# A nanobody against the ligand-binding domain of an MmyB-like regulator

A surface that mixes greasy side chains with charges and exposed backbone is awkward to bind, because a partner must cover the hydrophobic parts without leaving polar groups buried and unpaired. That was the problem at this site on an MmyB-like transcription regulator ligand binding domain-containing protein from Kineococcus. All structures and outcomes here were computed rather than measured, and real binding may differ.

Target sequence: MSDPLEDLARALHEVPAVVHDAYLDVLASNDLARRLTAAFEPGTNIARFTFLNPVVPRSTTTWDQVARTIAGALRAASPARLDDPAFRALVGELAAHSDDFNRAWAAAESQPPTAGFQMDHPVVGPLHLTWVELVVPDSRSGRVLTVWRPDDATTAQRLHALRTARPFP

Starting nanobody: QVQLAESGGGLVQPGGSLRLSCSASGGKNVINIQGWYRQAPGKQRELVASIIIRPPGYTNYADSVKGRFTISRDNVEKRVYLEMNNLKPEDTAVYYCNAISRIFGYWGQGTQVTVSS

The predicted pose of the binder on its target:
Amino acid sequence: MSDPLEDLARALHEVPAVVHDAYLDVLASNDLARRLTAAFEPGTNIARFTFLNPVVPRSTTTWDQVARTIAGALRAASPARLDDPAFRALVGELAAHSDDFNRAWAAAESQPPTAGFQMDHPVVGPLHLTWVELVVPDSRSGRVLTVWRPDDATTAQRLHALRTARPFP
Amino acid sequence: QVQLAESGGGLVQPGGSLRLSCSASGGKNVINIQGWYRQAPGKQRELVASIIIRPPGYTNYADSVKGRFTISRDNVEKRVYLEMNNLKPEDTAVYYCNAISRIFGYWGQGTQVTVSS
């Protein structure tokens, strides 16, 4: 039986779409999301990708905001997950191996469900995106559908070009 | 432009072992992560294992393969390996080699692994 939320993410074609849980494990993503960044491949943990890969900060022009958004998402999930050994292990690993994570965690407050991001994509050039968090009413897994809305027509055109470039394997 | 090629797939009985290998060619992109993903019929591609190239060489494994699979890299030959032990029918999939430069991924064409009696 297919997961309807994962099916929905894969059916969205015009914007990058990612389903992740409260731990930021990617459960599903559409083709455009995977073309945008390797961070959105299913099975990837977005926080581990971001903070344990030393070149990731150099790939965005809004690093401080990205770092605070990701650490803030984990910090916002912590009250409901304090007794979960997997959650503690994840945060402990990030804290032990990433000074960037520790700074972002210390500076993080609850983040709004939307945030602006800028990146220089190697195939299609500069993108100006706002991620929008859509909360799933089913609280079983804490799953969230996140979409990345283009902020202007140029970005929308570049996302379309990315979507229609060469076939994705 | 990084190009990747996988080898070492095939048919194996449950409980058997396989070693996948991946070579890189072309391009001058700095590779910071290499790994293996897999895609079973009707499912989305998922991470199996990854390794950050720079010391200390952090590895990451999907829970379903921890203790059975080992990723390693030969930095001189620029090859990544996946040692797969105690294989189960659930491991049947096309396995893709992956290389990441900054936050962008490059993919091989895939190699079939089939675990069946």
């Amino acid at each position: 039986m297919s997961d309807p939320l994962e099916d929905l993410a894969r059916a969205l074609h015009e914007v990058p779409a990612v389903v992740h849980d409260a731990y930021l494990d990617v459960l599903a993503s559409n083709d455009l999301a995977r073309r945008l960044t390797a961070a959105f491949e299913p099975g990837t943990n977005i926080a581990r990708f971001t903070f344990l890969n030393p070149v990731v900060p150099r790939s965005t022009t809004t690093w401080d905001q990205v770092a605070r958004t990701i650490a803030g998402a984990l910090r916002a999930a912590s009250p409901a997950r304090l007794d979960d050994p997997a959650f503690r292990a994840l945060v402990g690993e990030l804290a032990a191996h990433s000074d960037d994570f520790n700074r972002a965690w210390a500076a993080a407050e609850s983040q709004p469900p939307t945030a602006g991001f800028q990146m220089d994509h190697p195939v299609v050039g500069p993108l100006h995106l706002t991620w929008v968090e859509l909360v799933v009413p089913d609280s079983r897994s804490g799953r969230v559908l996140t979409v990345w809305r283009p902020d202007d027509a140029t970005t929308a055109q570049r996302l379309h070009a990315l979507r229609t470039a060469r076939p994705f394997p | 432009q990084v190009q990747l090629a996988e080898s070492g797939g095939g048919l194996v009985q449950p409980g058997g072992s396989l070693r996948l290998s991946c070579s890189a060619s072309g391009g001058k992109n700095v590779i910071n992560i290499q790994g293996w993903y897999r895609q079973a019929p009707g499912k989305q591609r998922e991470l199996v294992a990854s390794i950050i190239i720079r010391p200390p060489g952090y590895t990451n494994y999907a829970d379903s393969v921890k203790g059975r699979f080992t990723i390693s890299r030969d930095n001189v030959e620029k090859r990544v390996y996946l040692e797969m032990n105690n294989l189960k029918p659930e491991d049947t999939a096309v396995y893709y080699c992956n290389a990441i430069s900054r936050i962008f991924g490059y993919w091989g064409q895939g190699t079939q692994v089939t675990v069946s009696s």

Residues are numbered sequentially along each chain, not by an antibody scheme. In the starting model, CDR3 lay against the target's A38, F49 and P122, CDR2 reached its L52 and H97, and CDR1 met its N53. The framework also took part, with a salt bridge from binder R45 to target E41. Each variant was made from the running best and compared with it.

## CDR2 and the tip of CDR3

The first replacement, Y58V, removed a CDR2 tyrosine that rested against target H97. The variant was predicted to bind more weakly, and no reliable pose emerged. Valine may simply have been too short to reach the target from this position.

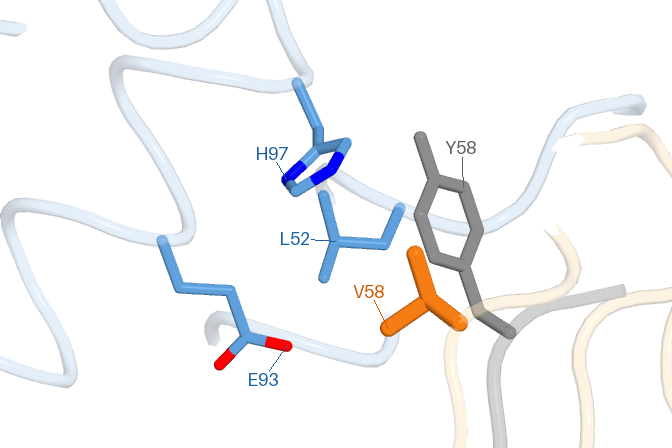
Y58V near target L52, E93 and H97, with the old side chain gray, the new one orange and target residues blue. Each close-up shows one of several predicted models, with close polar atoms joined by dashes; a bond that most other predictions lack is treated as absent in the text.

N32W+R102G+I103W altered two loops. Binder N32 had hydrogen-bonded to target N53 and touched V55, while the backbone of binder R102 also bonded to N53. Binder I103 lay against target F49 and V56, its backbone bonded to T37 and A38. This combination was predicted to weaken binding. The complex could not be modelled with confidence, and the loss could not be assigned to any one replacement.

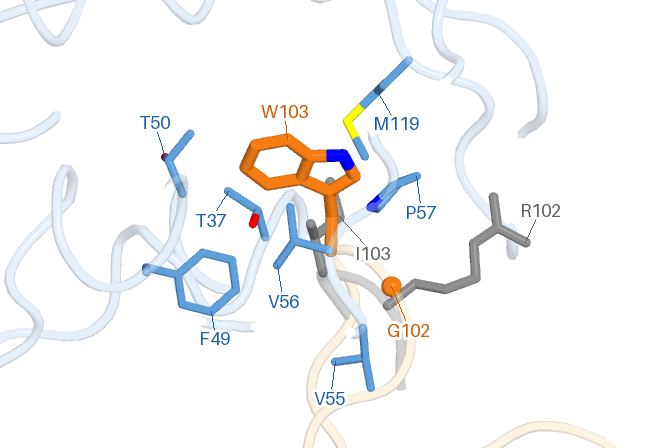
I103W and R102G, with target residues including T37, F49, V56 and M119.

In I52F+Y58L+F104L, the outgoing isoleucine had touched target L52, the tyrosine H97, and the phenylalanine M119, H121 and P122. The variant was predicted to bind far more tightly and became the running best.

Binder F52 now reached target N53 as well as L52, and binder L58 spanned target L52 and H97. Binder L104 kept only P122, but its neighbor I103 gained packing against target T37 and P122, while binder N32 lost its hold on N53 and V55. Enclosing the target's L52 between two hydrophobic side chains was a plausible source of the gain, though none of the replacements was tested alone.

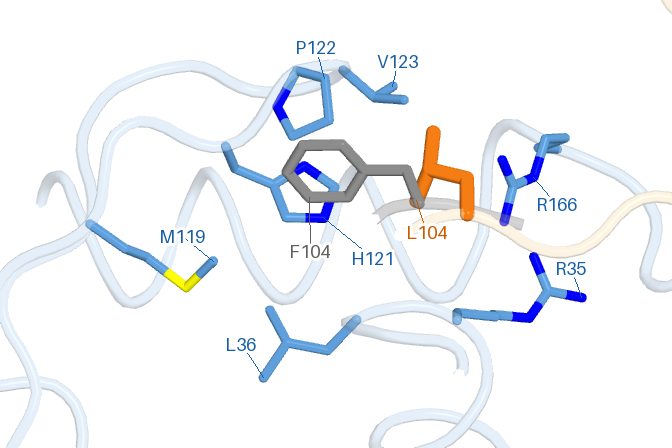
F104L, with target residues including M119, H121, P122 and V123.

## Around the target's F49, N53 and P122

I33H+L104E put polar groups in place of an isoleucine that touched target N53 and a leucine that touched target P122. It was predicted to bind much worse and gave no dependable pose. A carboxylate beside the nonpolar P122 and V123 would probably have shed water for little return, although the histidine could also have been responsible.

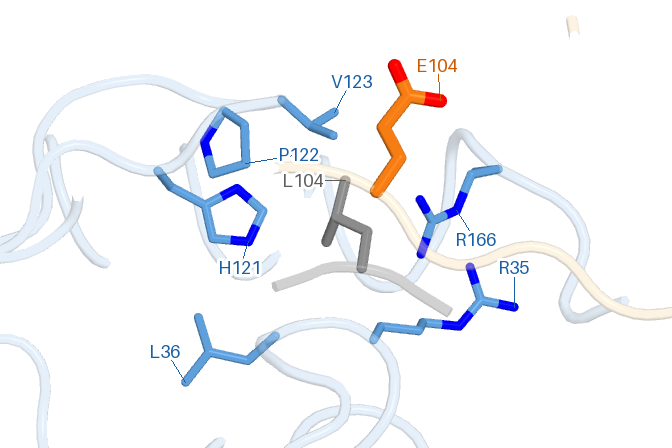
L104E laid onto the earlier design's pose, near target L36, H121, P122 and V123.

Next came I103Y+G105P. Binder I103 sat among target T37, F49 and P122, and binder G105 only grazed A38. The pair was predicted to weaken binding greatly.

Yet the tyrosine extended to target V56, S59 and M119 and hydrogen-bonded to T60, while the proline met A38 and F168. Those added contacts did not explain the result. The binder's backbone did lose hydrogen bonds to target T37 and N53, so a rigid proline replacing a flexible glycine may have strained the loop.

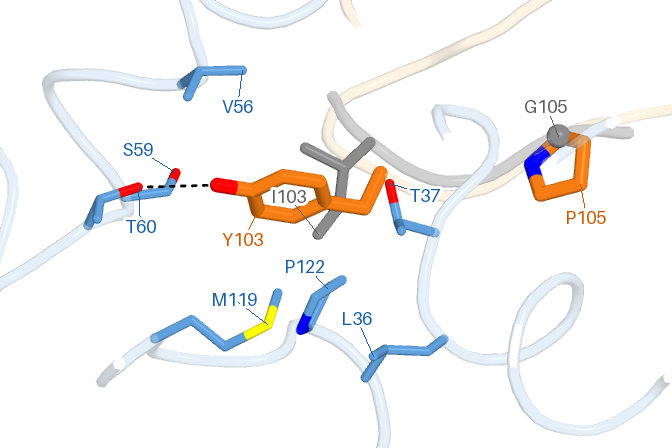
I103Y and G105P, with target residues including T37, V56, S59, T60 and M119.

L58F+I100L changed the leucine spanning target L52 and H97 and the isoleucine against target A38 and F49. The variant was predicted to bind far more weakly, with no well-defined placement on the target. Both replacements were hydrophobic, which suggested that shape mattered at one or both positions.

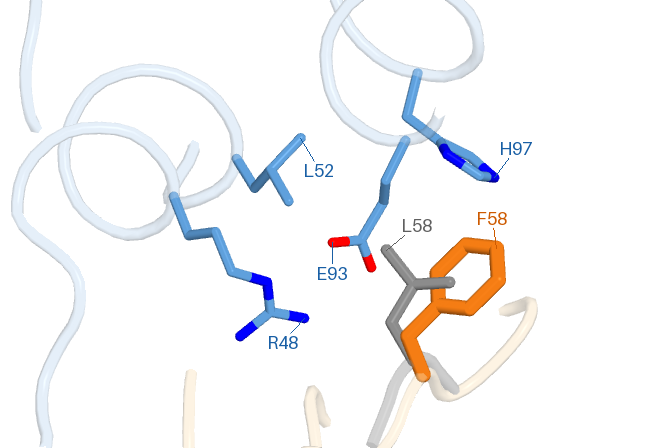
L58F laid onto the earlier design's pose, beside target R48, L52, E93 and H97.

N32W was then tried alone, at an asparagine that by now only brushed target N53, P54 and V55. It was predicted to bind much worse, and its pose was uncertain. A lightly engaged position apparently did not mean room for an indole. The same replacement may have contributed to the loss with N32W+R102G+I103W.

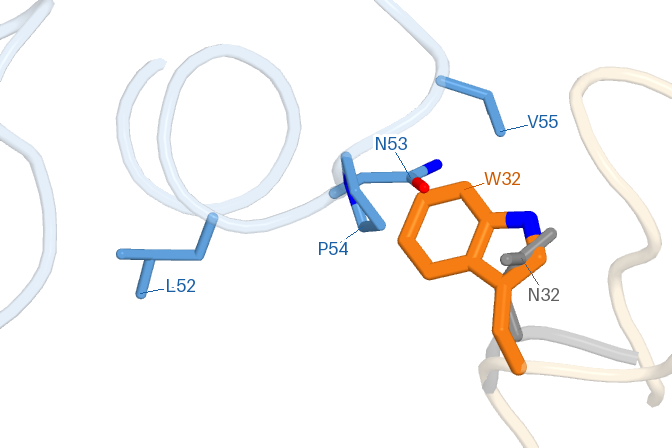
N32W laid onto the earlier design's pose, next to target L52, N53, P54 and V55.

N29D+F52S+S101K combined two positions that had no steady target contact with the phenylalanine covering target L52 and N53. Together the replacements were predicted to weaken binding severely.

None of the new side chains engaged the target steadily. CDR1 regained contacts with target N53 and V55, but the framework lost contacts with P42 and R48. Removing the aromatic cover was the simplest explanation, though the two new charges could not be excluded.

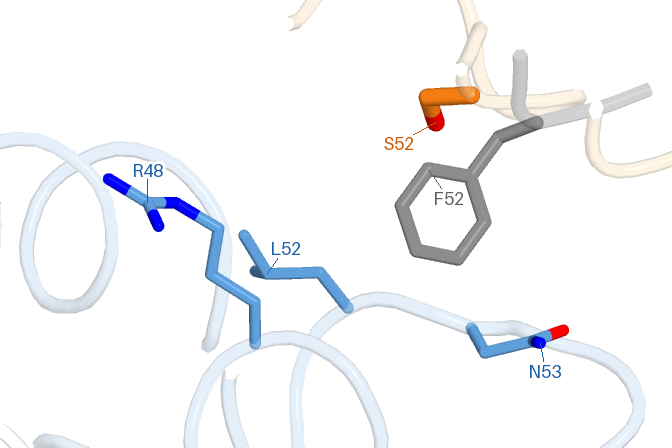
F52S, with target R48, L52 and N53.

## The loop flanks facing the target's A38 and R48

G105V added a branched side chain where the glycine had skimmed target A38. This variant was predicted to bind worse. The valine made only glancing contact with A38 and E41. Although binder P56 reached target H97, the framework lost its salt bridge to E41 and its contacts with P42. The valine seemed to disturb a polar region while offering little in exchange.

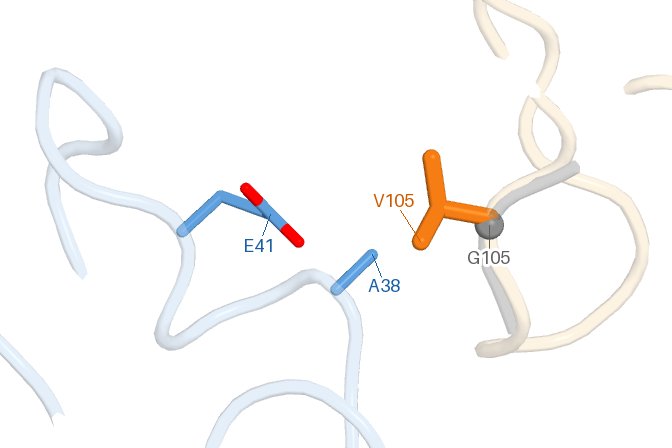
G105V beside target A38 and E41.

T59S+G105S replaced two residues at the margin of contact, the threonine near target R48 and the glycine near A38. It was predicted to bind far more weakly, and no trustworthy complex was obtained. Such faint contacts did not account for the loss, which might have reflected altered loop conformations.

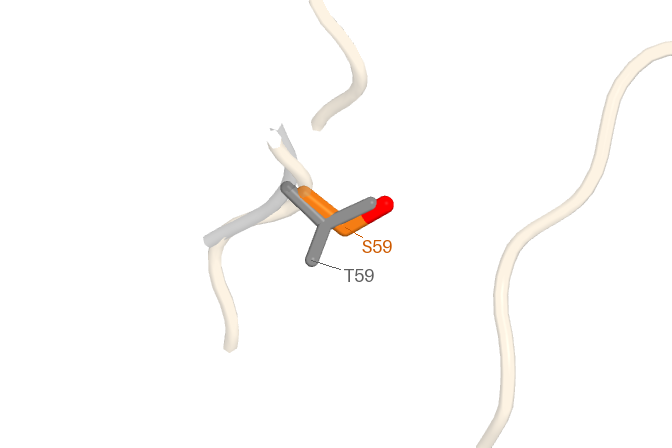
T59S laid onto the earlier design's pose, with no target residue close enough to be drawn.

In I33F+L58V+T59V, the isoleucine had touched target N53, the leucine L52 and H97, and the threonine, faintly, R48. The set was predicted to weaken binding sharply and left the pose unresolved. This agreed with the idea that valine was too short at binder position 58, but the other replacements may have shared the cost.

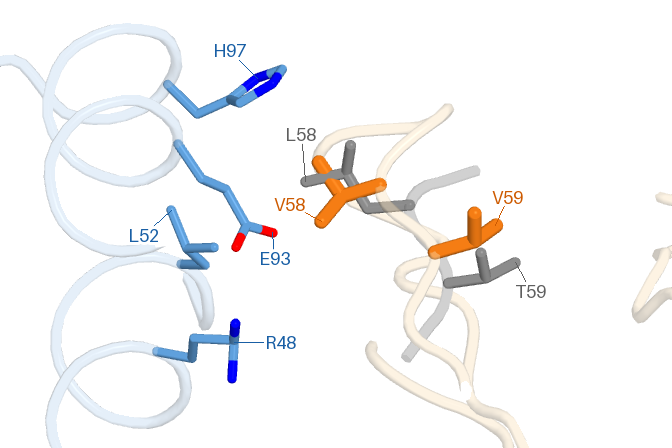
L58V and T59V, with target R48, L52, E93 and H97.

G105R returned to the glycine that scarcely reached target A38. The replacement was predicted to strengthen binding and was carried forward.

The arginine lay along target A38 and E41 and hydrogen-bonded to both T44 and the backbone of A38. As with valine, binder Q44 and L47 lost contacts with target P42, but this time the salt bridge survived and binder Y37 bonded to the P42 backbone. A long side chain ending in several hydrogen-bond donors probably suited this patch, as did a positive charge near E41.

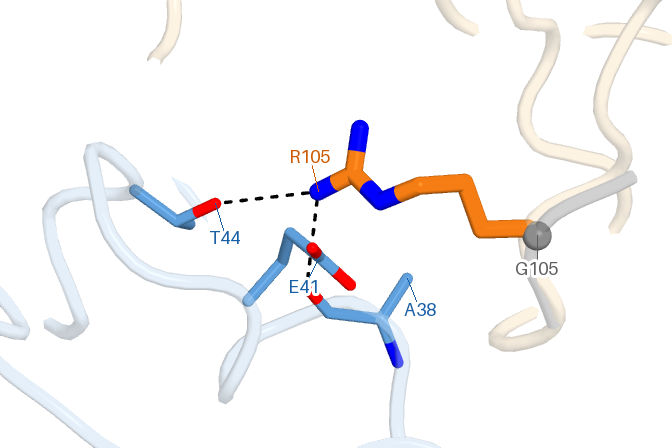
G105R among target A38, E41 and T44.

L58I+R105H exchanged that arginine, with its bonds to target A38 and T44, and the leucine that now touched target L52, E93 and H97. The variant was predicted to bind much more weakly than the new running best.

The isoleucine retained only H97. The histidine kept the bond to A38 but missed T44, and binder Y37 lost its bond to target P42. Both side chains appeared to lack reach, so either could have caused the loss.

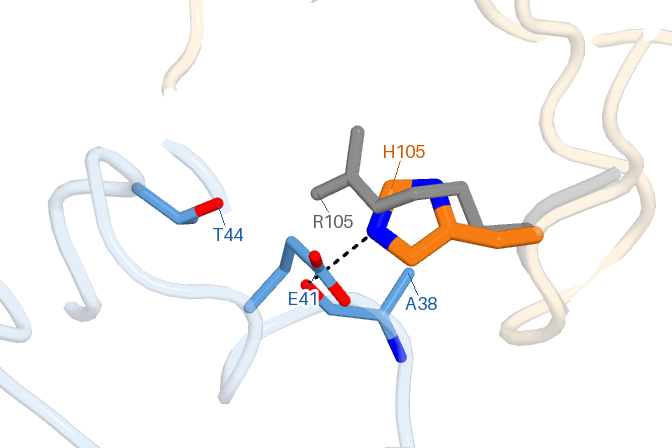
R105H, with target A38, E41 and T44.

## The patch between the target's F49 and M119

I100V+I103W shrank one CDR3 isoleucine, which touched target A38 and F49, and enlarged another, which touched T37, F49 and P122. This pair was predicted to bind more tightly and became the running best.

The valine preserved both contacts. The tryptophan kept the old packing and the backbone bond to target A38, spread onto V56, S59 and M119, and hydrogen-bonded to S59. An indole offers a broad nonpolar face and one donor, which plausibly matched this mostly hydrophobic patch. The smaller valine may have made room, but the two effects were not separated. The earlier losses with aromatics at binder position 103 could therefore have come from their accompanying replacements or different surroundings.

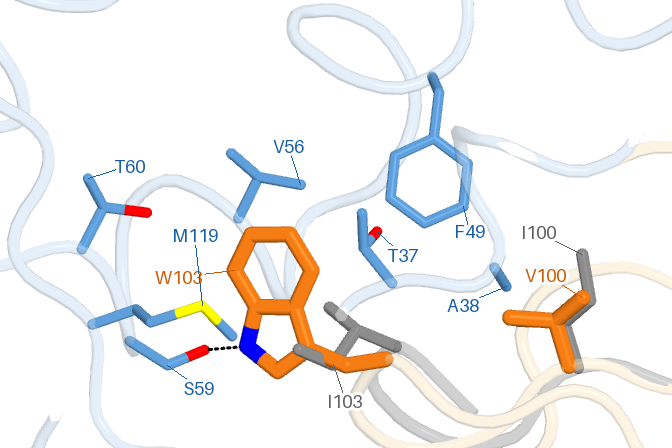
I103W and I100V, with target residues including A38, F49, V56, S59 and M119.

## The polar edge at the target's E41 and T44

R105D reversed the charge of the residue bonded to target A38 and T44. It was predicted to bind far worse, without a credible pose. Aspartate is short and lacks side-chain donors, and it would probably have been repelled by target E41.

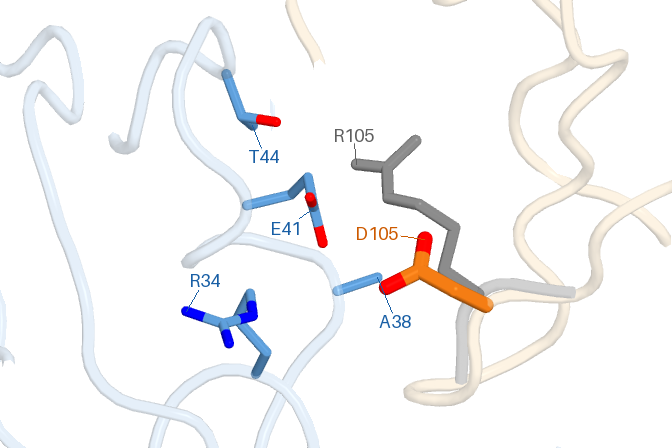
R105D laid onto the earlier design's pose, near target R34, A38, E41 and T44.

I33V+R105L trimmed an isoleucine that now rested on target F49 and removed the same hydrogen-bonding arginine. These replacements were predicted to weaken binding greatly. The valine had no steady contact, and the leucine lay against target A38 and E41 without either hydrogen bond. Packing alone seemed insufficient there, although the lost F49 contact may also have mattered.

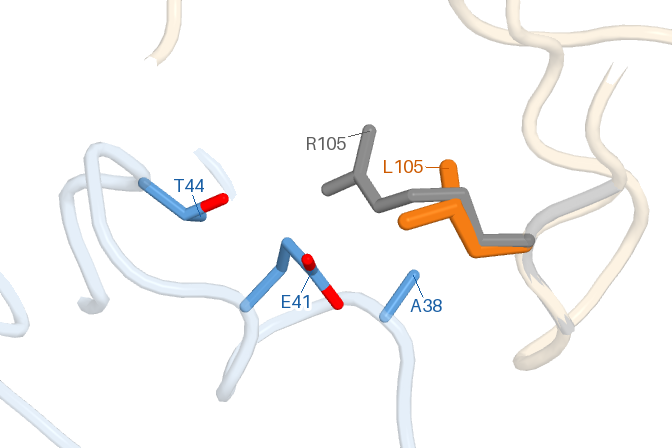
R105L beside target A38, E41 and T44.

F52V+R105M+Y106F replaced the phenylalanine against target R48, L52 and N53, the arginine bridging A38 and T44, and a tyrosine on P169. The variant was predicted to bind much more weakly.

Binder F106 still met P169, but the valine hardly reached target L52. The methionine covered A38 and E41 without hydrogen bonds, and binder Y37 again lost its bond to target P42. The contacts thus pointed to binder positions 52 and 105 as the likelier causes.

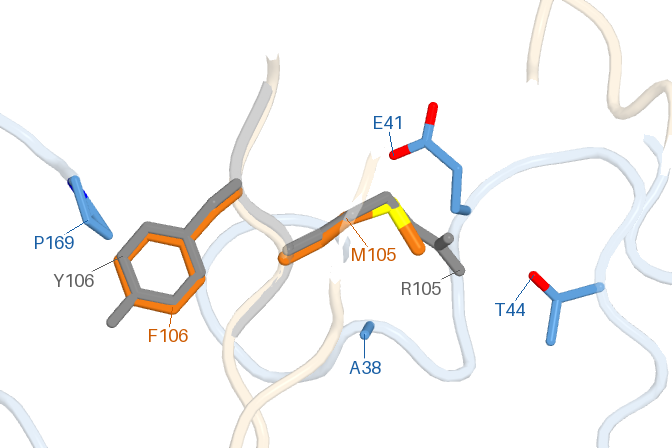
R105M and Y106F, with target A38, E41, T44 and P169.

## The whole interface

The best design overall carried I52F+Y58L+I100V+I103W+F104L+G105R. It was predicted to bind far more tightly than the starting nanobody, and its interface was modelled with confidence.

Final sequence: QVQLAESGGGLVQPGGSLRLSCSASGGKNVINIQGWYRQAPGKQRELVASIFIRPPGLTNYADSVKGRFTISRDNVEKRVYLEMNNLKPEDTAVYYCNAVSRWLRYWGQGTQVTVSS

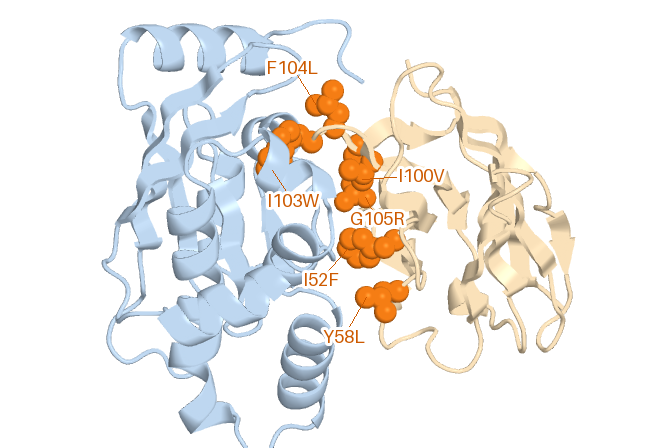
The final complex, with the target pale blue, the binder pale orange and side chains that differ from the start as orange spheres.

The predictions favored a binder that covered two hydrophobic patches and satisfied one polar edge. In CDR2, that meant phenylalanine at 52 and leucine at 58 around the target's L52. In CDR3, it meant tryptophan at 103 across target F49, V56 and M119, with valine at 100 and leucine at 104. These preferences came from grouped replacements. The clearest single preference was for arginine at binder position 105, donating hydrogen bonds to target A38 and T44, while framework Y37, R45 and W107 held the target's E41.

The predictions disfavored tryptophan at binder position 32, valine at 58, and valine or aspartate at 105. With less certainty, since other replacements came along, they also argued against small side chains at 52, isoleucine or phenylalanine at 58, an acid at 104, replacing I33, and giving up either of the arginine's hydrogen bonds at 105.